A nanobody against the acyl carrier protein of Phytoplasma mali

The starting design is a 118-residue nanobody that sits on a largely helical face of its target, the acyl carrier protein of Phytoplasma mali. All structures and effects on binding described here are computed estimates, not measurements.

Target: MIFQKIQEFIAEQLSIDKNNIKLESDLKEDLGIDSIDAVGLIIKIEEFFKLEVSDETLQKFKNVKDILEYIQQHVDNYDYLEKK

Starting design: EVQLVESGGGLVQAGGSLRLSCAASGFAVSDYLVGWYRQAPGKQRVVVASISSAGFINYPDSVKGRFTISRDNAKNTVYLQMNSLKPEDTAVYYCAKLGYYEDEPTHWGQGTQVTVSS

Predicted starting complex, target first:
């Protein structure tokens, strides 16, 4: 669910096919995400997953995997996962 | 085959310290999010520390400042240093690995008992 939602948000932000978004996709080099896109994407992620991403943390994200693992660390309520 | 084996649990007086080890095989601890979880009697299993492949570390407020997760990639081992232990820290402690495409841990260790006496 988490990875699929990340794919959906990136595809929505960039108007691309979500199936071309891979875990290893580099945000800048492979997907072409610029600063405006990054802010838009992070807002979607923060709202859906009910978490916060600081500017310092955002700058450390290199690929889709980094976003995935950050969410996994900060959405750690097993009751949420079990009720999906 | 993925395996995680916890060790280092035991009985300790309140205020004491313990260091747990999670020896992993079948995957590199540097490639996945690995976490420490605990389950007190009659309670749900909850996360108490995690370290991502990129090295991002997270703790809940209940243990922040007292617990420290670390890893040694050469030994393929993740550690939990627990200081200033309280009776409410009494639980079975588990090490677990998350996958890339699953929303919950994919593999668990057998657990190690930690008992903190007053």
């Amino acid at each position: 669910m988490i990875f699929q939602k990340i794919q959906e948000f990136i595809a929505e932000q960039l108007s691309i096919d979500k199936n071309n978004i891979k875990l290893e996709s580099d945000l800048k080099e492979d997907l072409g995400i610029d600063s405006i896109d990054a802010v838009g994407l992070i807002i979607k992620i923060e709202e859906f997953f009910k978490l916060e991403v600081s500017d310092e943390t955002l700058q450390k994200f290199k690929n889709v995997k980094d976003i995935l693992e950050y969410i996994q660390q900060h959405v750690d309520n097993y009751d949420y996962l079990e009720k999906k | 085959e993925v395996q995680l084996v916890e060790s280092g649990g035991g009985l300790v007086q309140a205020g004491g310290s313990l260091r747990l080890s999670c020896a992993a095989s079948g995957f590199a601890v540097s490639d996945y999010l690995v976490g420490w979880y605990r389950q007190a009697p009659g309670k749900q299993r909850v996360v108490v520390a995690s370290i991502s492949s990129a090295g991002f570390i997270n703790y809940p407020d209940s243990v922040k400042g007292r617990f420290t997760i670390s890893r040694d990639n050469a030994k393929n081992t993740v550690y939990l240093q627990m200081n200033s232990l309280k009776p409410e820290d009494t639980a079975v402690y588990y090490c677990a690995k998350l996958g890339y495409y699953e929303d919950e841990p994919t593999h668990w260790g057998q657990g190690t008992q930690v008992t903190v006496s007053s």

Residues are numbered sequentially along each chain, without an antibody scheme. The binder uses all three of its recognition loops, CDR1 to CDR3. Leu33 of CDR1 lies across target Glu69, Gln72 and Gln73. In CDR2, Ser50 and Ser53 hydrogen-bond to target Gln73 and Glu69 respectively, while Phe56 rests against target Lys60 and Phe61. CDR3 sets Tyr100 against target Leu23, Lys65 and Leu68, and Tyr101 against target Phe3 and Leu23. This design begins as the current lead, from which each mutant is made and against which it is judged.

The I51W mutant is predicted to bind far less strongly. Binder Ile51, in CDR2, only grazes target Gln73, and with tryptophan there the nanobody cannot be placed reliably. So marginal a contact does not explain the loss; the bulky ring may disturb the loop that presents the neighbouring serines.

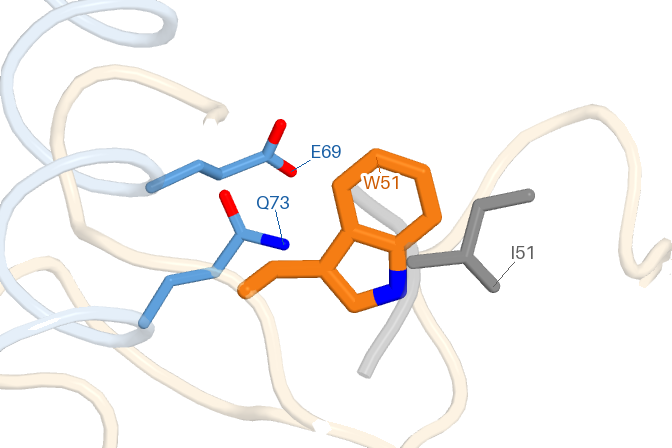
I51W overlaid on the lead's pose, with the old side chain gray, the new one orange, and target Glu69 and Gln73 blue. The close-ups each come from a single predicted structure, whose polar contacts are dashed; some don't hold up in repeat predictions, and the text doesn't count them.

In the calculations, L33D greatly weakens binding. The binder's leucine covers target Glu69, Gln72 and Gln73, whereas the aspartate mutant has no dependable binding geometry. The replacement removes nonpolar surface and would bring a negative charge near Glu69, and both changes are likely to cost.

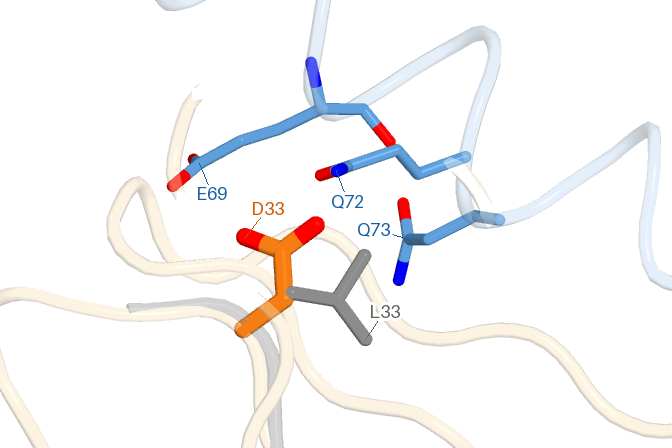
L33D overlaid on the lead's pose, beside target Glu69, Gln72 and Gln73.

Introducing E102S into the current lead leaves its modelled grip about the same. Glutamate and serine at this CDR3 position both merely brush target Gln72, so neither length nor charge seems to matter much in this setting. The lead keeps its glutamate.

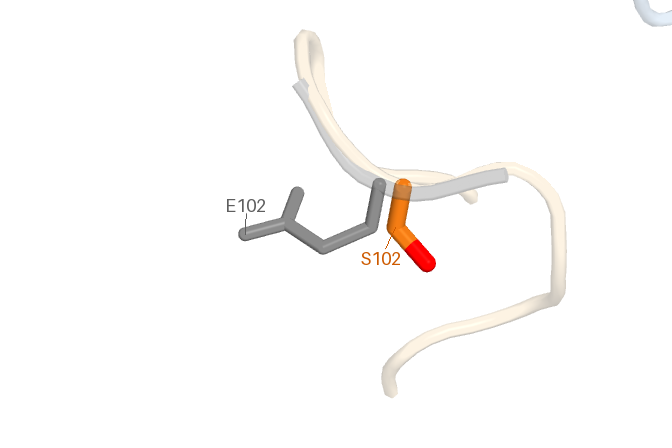
E102S, with no target residue near enough to be drawn.

Together, L33N, N58H and Y101I are expected to lower affinity sharply. In the lead, Leu33 covers the target helix around Gln72, Asn58 hydrogen-bonds to the backbone of target Gln73 and touches His74, and Tyr101 meets target Phe3 and Leu23. No trustworthy complex emerges for the mutant, and with all three loops altered the loss cannot be assigned to one replacement.

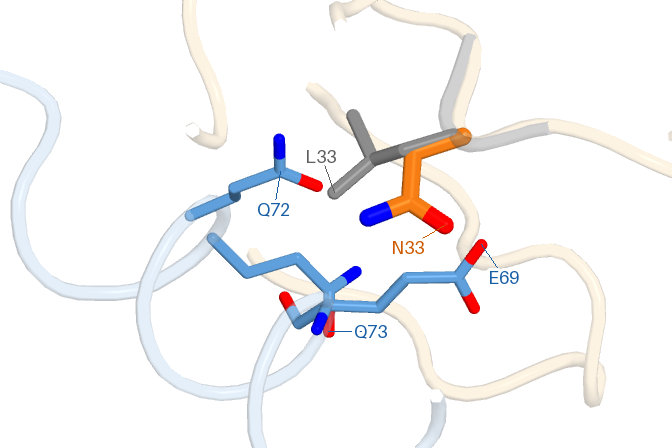
L33N overlaid on the lead's pose, beside target Glu69, Gln72 and Gln73.

The D103E mutant is predicted to bind about as strongly as the lead. Asp103 in CDR3 hydrogen-bonds to the backbone of target Met1 and Ile2. The longer glutamate instead leans on target Ile2 and Leu81, while binder Glu102 gains a backbone hydrogen bond to target Gln72. The exchange appears even and is not kept.

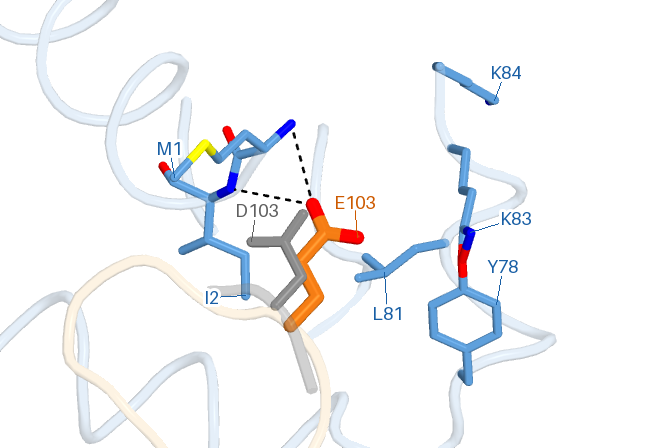
D103E among target residues including Met1, Ile2 and Leu81.

By computation, L33H makes binding much weaker. The leucine's fit over target Glu69, Gln72 and Gln73 again gives way to an uncertain placement. Histidine, like aspartate, is more polar than leucine and differently shaped, which suggests that this patch favors an aliphatic partner. Glutamate and glutamine have polar tips, but their methylene groups offer a surface for nonpolar packing.

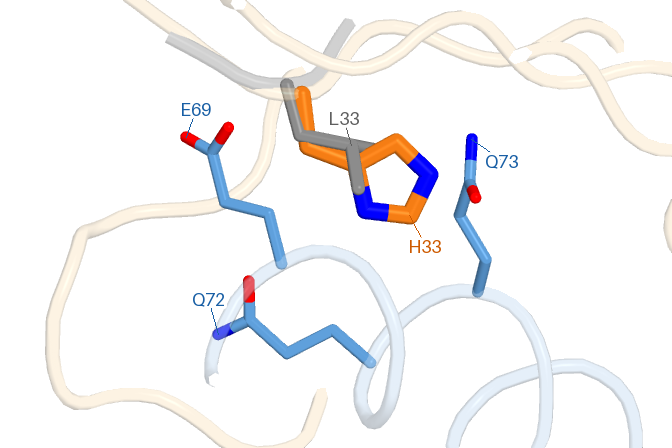
L33H beside target Glu69, Gln72 and Gln73.

Placing A54G in the current lead leaves its predicted hold essentially unchanged. This CDR2 residue skims target Asp66 and Glu69 with or without its methyl group, which appears to contribute little. Alanine stays.

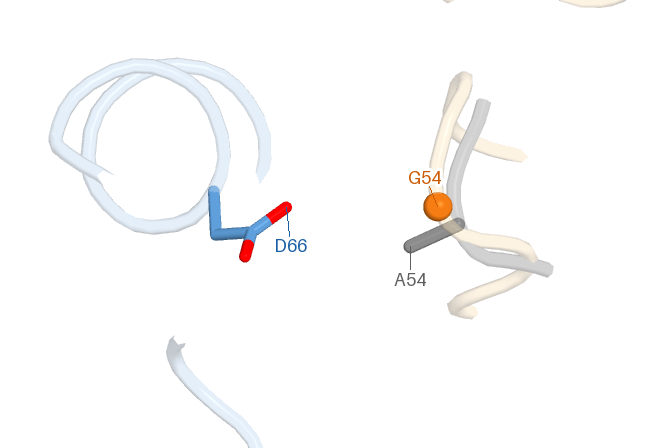
A54G near target Asp66.

L98R in the binder is expected to raise affinity. Leu98 of CDR3 lies against target Gln72; arginine preserves that contact and adds a salt bridge to target Asp76, which also gains a hydrogen bond from binder Tyr37. Hydrogen bonds from binder Asp31 and Tyr100 to target Lys65, and from binder Asp103 to target Ile2, are lost. The new pairing with Asp76 plausibly outweighs them in this setting, and the mutant becomes the current lead.

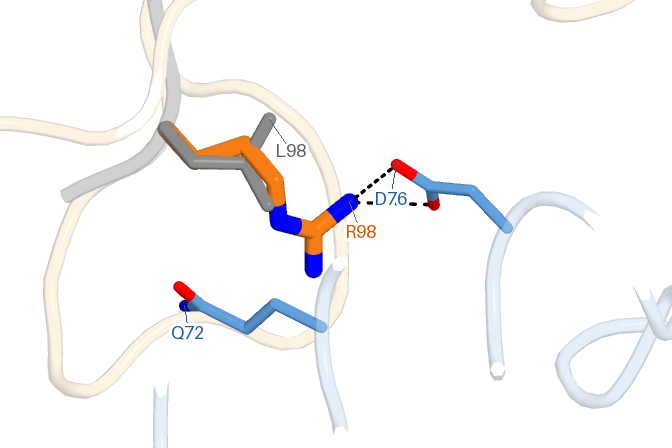
L98R with target Gln72 and Asp76.

The S50G mutant is predicted to bind less strongly than this new lead. The hydroxyl of binder Ser50 hydrogen-bonds to target Gln73, whereas glycine offers only a backbone bond. Losing the hydroxyl, perhaps together with added flexibility at the base of CDR2, is a likely cause.

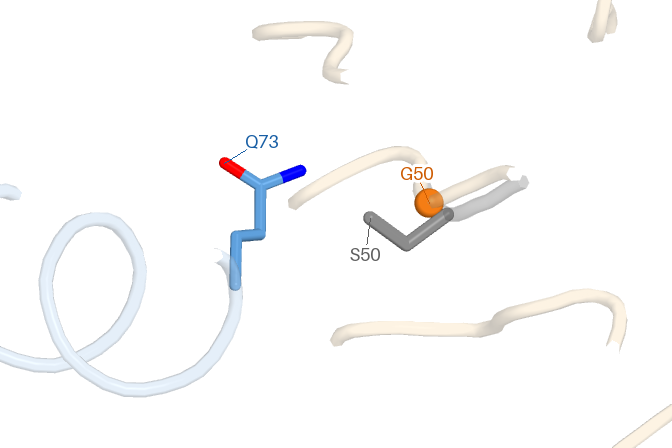
S50G beside target Gln73.

In the calculations, D31N, L33I and Y100F together leave binding about level. Binder Asn31 makes a backbone hydrogen bond to target Lys65, where aspartate only grazed target Glu69. Ile33 retains leucine's contacts with target Glu69, Gln72 and Gln73, and Phe100 retains tyrosine's with target Leu23, Lys65 and Leu68. The set is not adopted, but it fits an aliphatic preference at position 33 and suggests that the Tyr100 hydroxyl is dispensable.

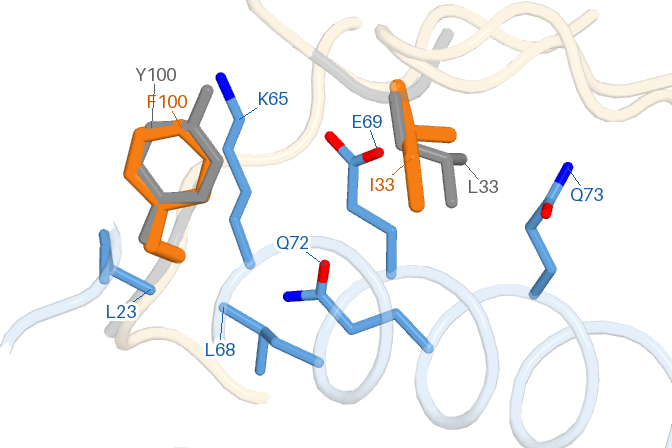
Y100F and L33I with target Leu23, Lys65, Leu68, Glu69, Gln72 and Gln73.

Grafting I57T, N58L and T106I onto the current lead improves its modelled grip. Binder Asn58 lies against target Gln73 and His74, and leucine extends that contact to Asn77. Position 57 stays at the fringe of target Gln73, and position 106 has no lasting contact before or after. Elsewhere, binder Asp31 regains its backbone bond to target Lys65, Tyr100 packs and hydrogen-bonds with target Glu69, and Gly99 loses its backbone bond to target Gln72. Broader packing may help, although no replacement is tested alone. All three pass into the current lead.

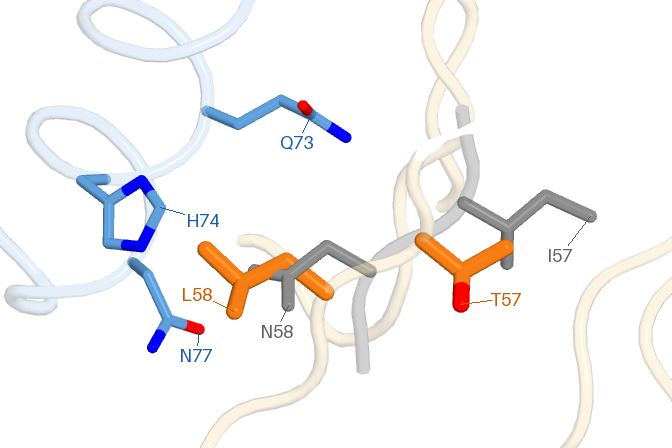
N58L and I57T with target Gln73, His74 and Asn77.

The combination of D31G, Y59R and R98S is expected to leave affinity roughly intact. Binder Gly31 keeps the backbone bond to target Lys65, and position 59 gives up a faint contact with target Asn77. Ser98 loses the salt bridge to target Asp76 and scarcely reaches Gln72, but Gln72 gains a backbone bond from binder Gly99 and packing from Tyr100. These gains may compensate, so the bridge does not appear indispensable. The lead is unchanged.

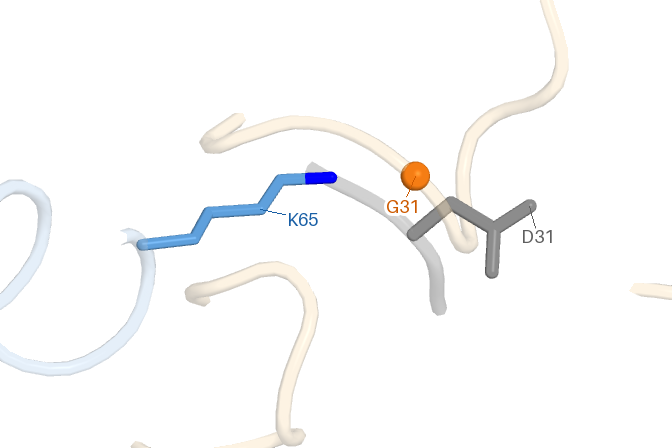
D31G beside target Lys65.

The A54G mutant, now made from the current lead, is again predicted to bind about as strongly. The binder's alanine lightly touches target Asp66 and Glu69, and glycine only Glu69. Binder Phe56 also loses contact with target Lys60, at no evident cost. Alanine is retained.

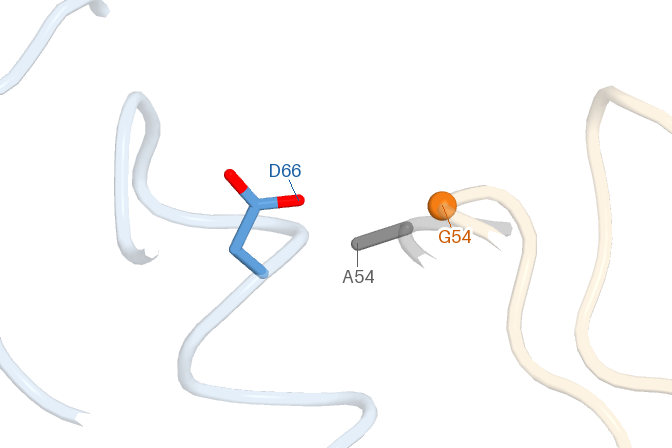
A54G with target Asp66.

By computation, S53N weakens binding. Binder Ser53 holds target Glu69 through both side-chain and backbone hydrogen bonds. Asparagine keeps the backbone bond, presses against target Lys65 and Glu69, and turns its side-chain bond to target Asp66. The wider set of contacts apparently does not make up for a short hydroxyl well placed against the Glu69 carboxylate.

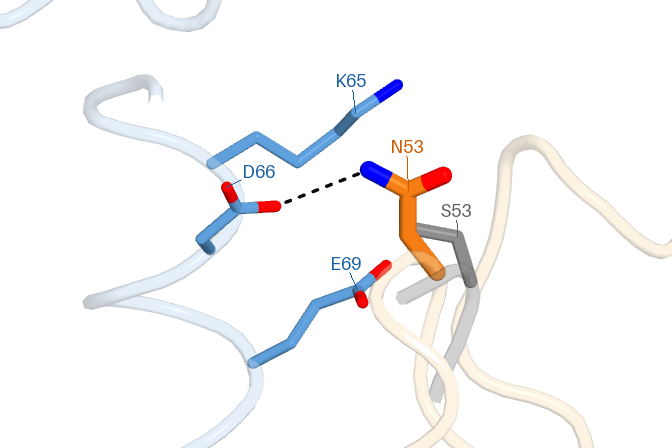
S53N with target Lys65, Asp66 and Glu69.

Introducing Y100D into the current lead greatly tightens its predicted grip. The tyrosine in CDR3 spreads over target Leu23, Lys65, Leu68 and Glu69 and hydrogen-bonds to Glu69. Aspartate keeps the Leu23 contact and forms a salt bridge with Lys65. The binder's framework also engages differently: Tyr37 meets target Tyr80, Val46 meets target Glu82, and Val47 leaves target Asp76 and makes a backbone-to-backbone hydrogen bond with Tyr80. Charge pairing probably suits this site better than an aromatic ring, and the framework contacts may add to the gain. This mutant becomes the current lead.

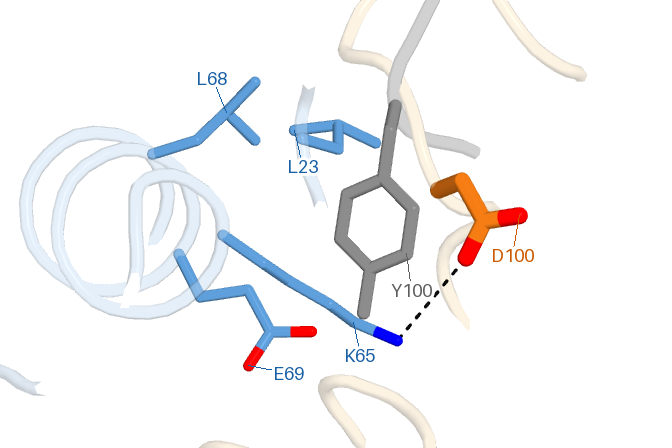
Y100D with target Leu23, Lys65, Leu68 and Glu69.

F56H, R98H and Y101F in the binder are together expected to lower affinity steeply. Phe56 by now contacts target Thr57, Lys60, Phe61 and Tyr70; histidine keeps only Lys60 of these, along with the backbone bond to target Gln73. His98 still touches target Gln72 but makes a hydrogen bond to Asp76 in place of the salt bridge, while Phe101 still meets target Phe3 and Leu23. New hydrogen bonds appear elsewhere, yet binder Val46 loses target Glu82 and Val47 loses target Tyr80. Reduced packing and weaker charge pairing are plausible causes, but their shares cannot be separated.

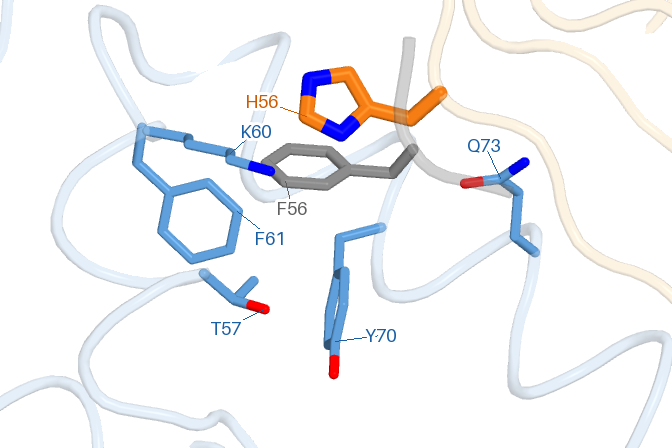
F56H with target Thr57, Lys60, Phe61, Tyr70 and Gln73.

The Y101W mutant is predicted to bind less strongly. Tryptophan touches target Phe3 and Leu23 as tyrosine does, but the framework contacts with target Tyr80 and Glu82 that arrived with Y100D disappear. The larger ring may shift the whole nanobody, so that the cost is paid far from the replacement.

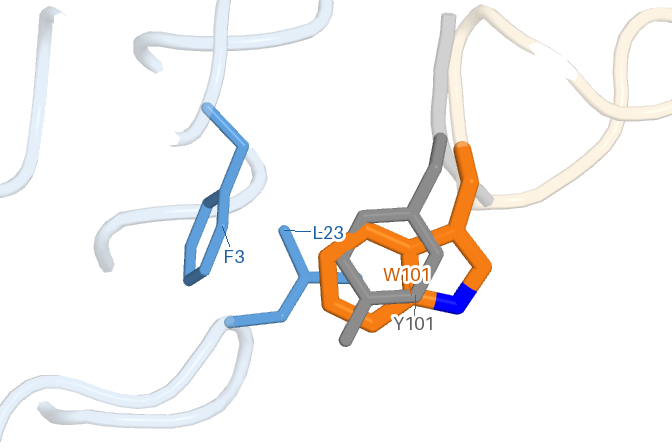
Y101W with target Phe3 and Leu23.

In the calculations, I51V makes no appreciable difference to binding. Valine, like the binder's isoleucine, is only in glancing contact with target Gln73. Set beside I51W, this suggests that the position tolerates a slightly smaller branched residue much better than a bulky ring. Isoleucine remains.

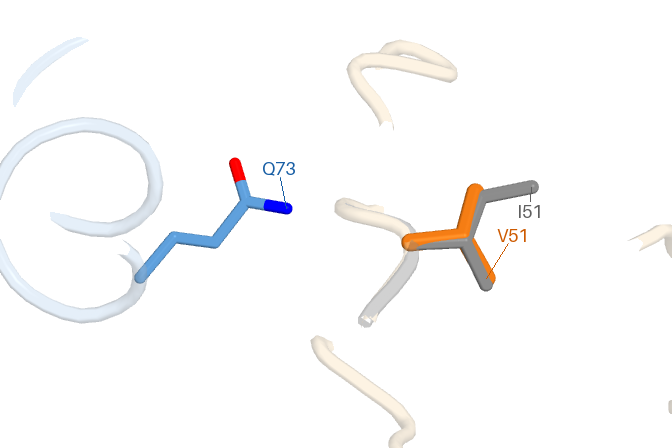
I51V near target Gln73.

Grafting S52Q, Y59W and Y101R onto the current lead severely loosens its modelled grip. In the lead, Ser52 sits against target Glu69, Tyr59 lies at the edge of the interface, and Tyr101 covers target Phe3 and Leu23. The mutant finds no convincing orientation. Crowding at position 52, or a charge against the nonpolar patch at 101, could be responsible, but no replacement is isolated.

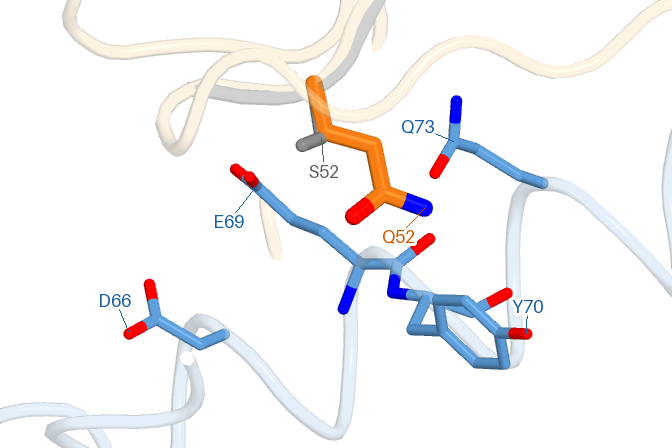
S52Q overlaid on the lead's pose, with target Asp66, Glu69, Tyr70 and Gln73.

The best design is therefore the lead established by Y100D. It carries I57T, N58L, L98R, Y100D and T106I, and is predicted to bind far more strongly than the starting design, with a confidently modelled interface.

Final design: EVQLVESGGGLVQAGGSLRLSCAASGFAVSDYLVGWYRQAPGKQRVVVASISSAGFTLYPDSVKGRFTISRDNAKNTVYLQMNSLKPEDTAVYYCAKRGDYEDEPIHWGQGTQVTVSS

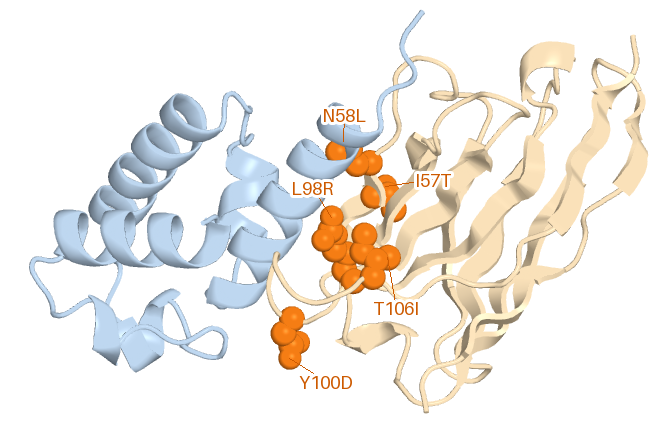
The final complex, with the target pale blue, the binder pale orange, and side chains that differ from the start as orange spheres.

The predictions favor a binder that covers the target helix from Lys65 to Asn77 and complements the charges near its ends. An aspartate at binder position 100, facing target Lys65, gives the largest predicted gain. An arginine at 98, facing target Asp76, also helps, though one combination gives it up without penalty. Between them, the helix favors an aliphatic residue at binder position 33, leucine or probably isoleucine, and serines at 50 and 53 to hydrogen-bond with target Gln73 and Glu69.

Around this core, the favored binder sets Tyr101 on target Phe3 and Leu23 and brings its framework against target Tyr80 and Glu82. It also places Phe56 against target Phe61 and Tyr70, and Leu58 along target His74 and Asn77, although the support for these two comes only from combined replacements. Binder positions 54, 102 and 103 tolerate the modest changes tried. The predictions argue against polar or charged residues at 33, tryptophan at 51 or 101, and removal of the serine hydroxyls at 50 and 53.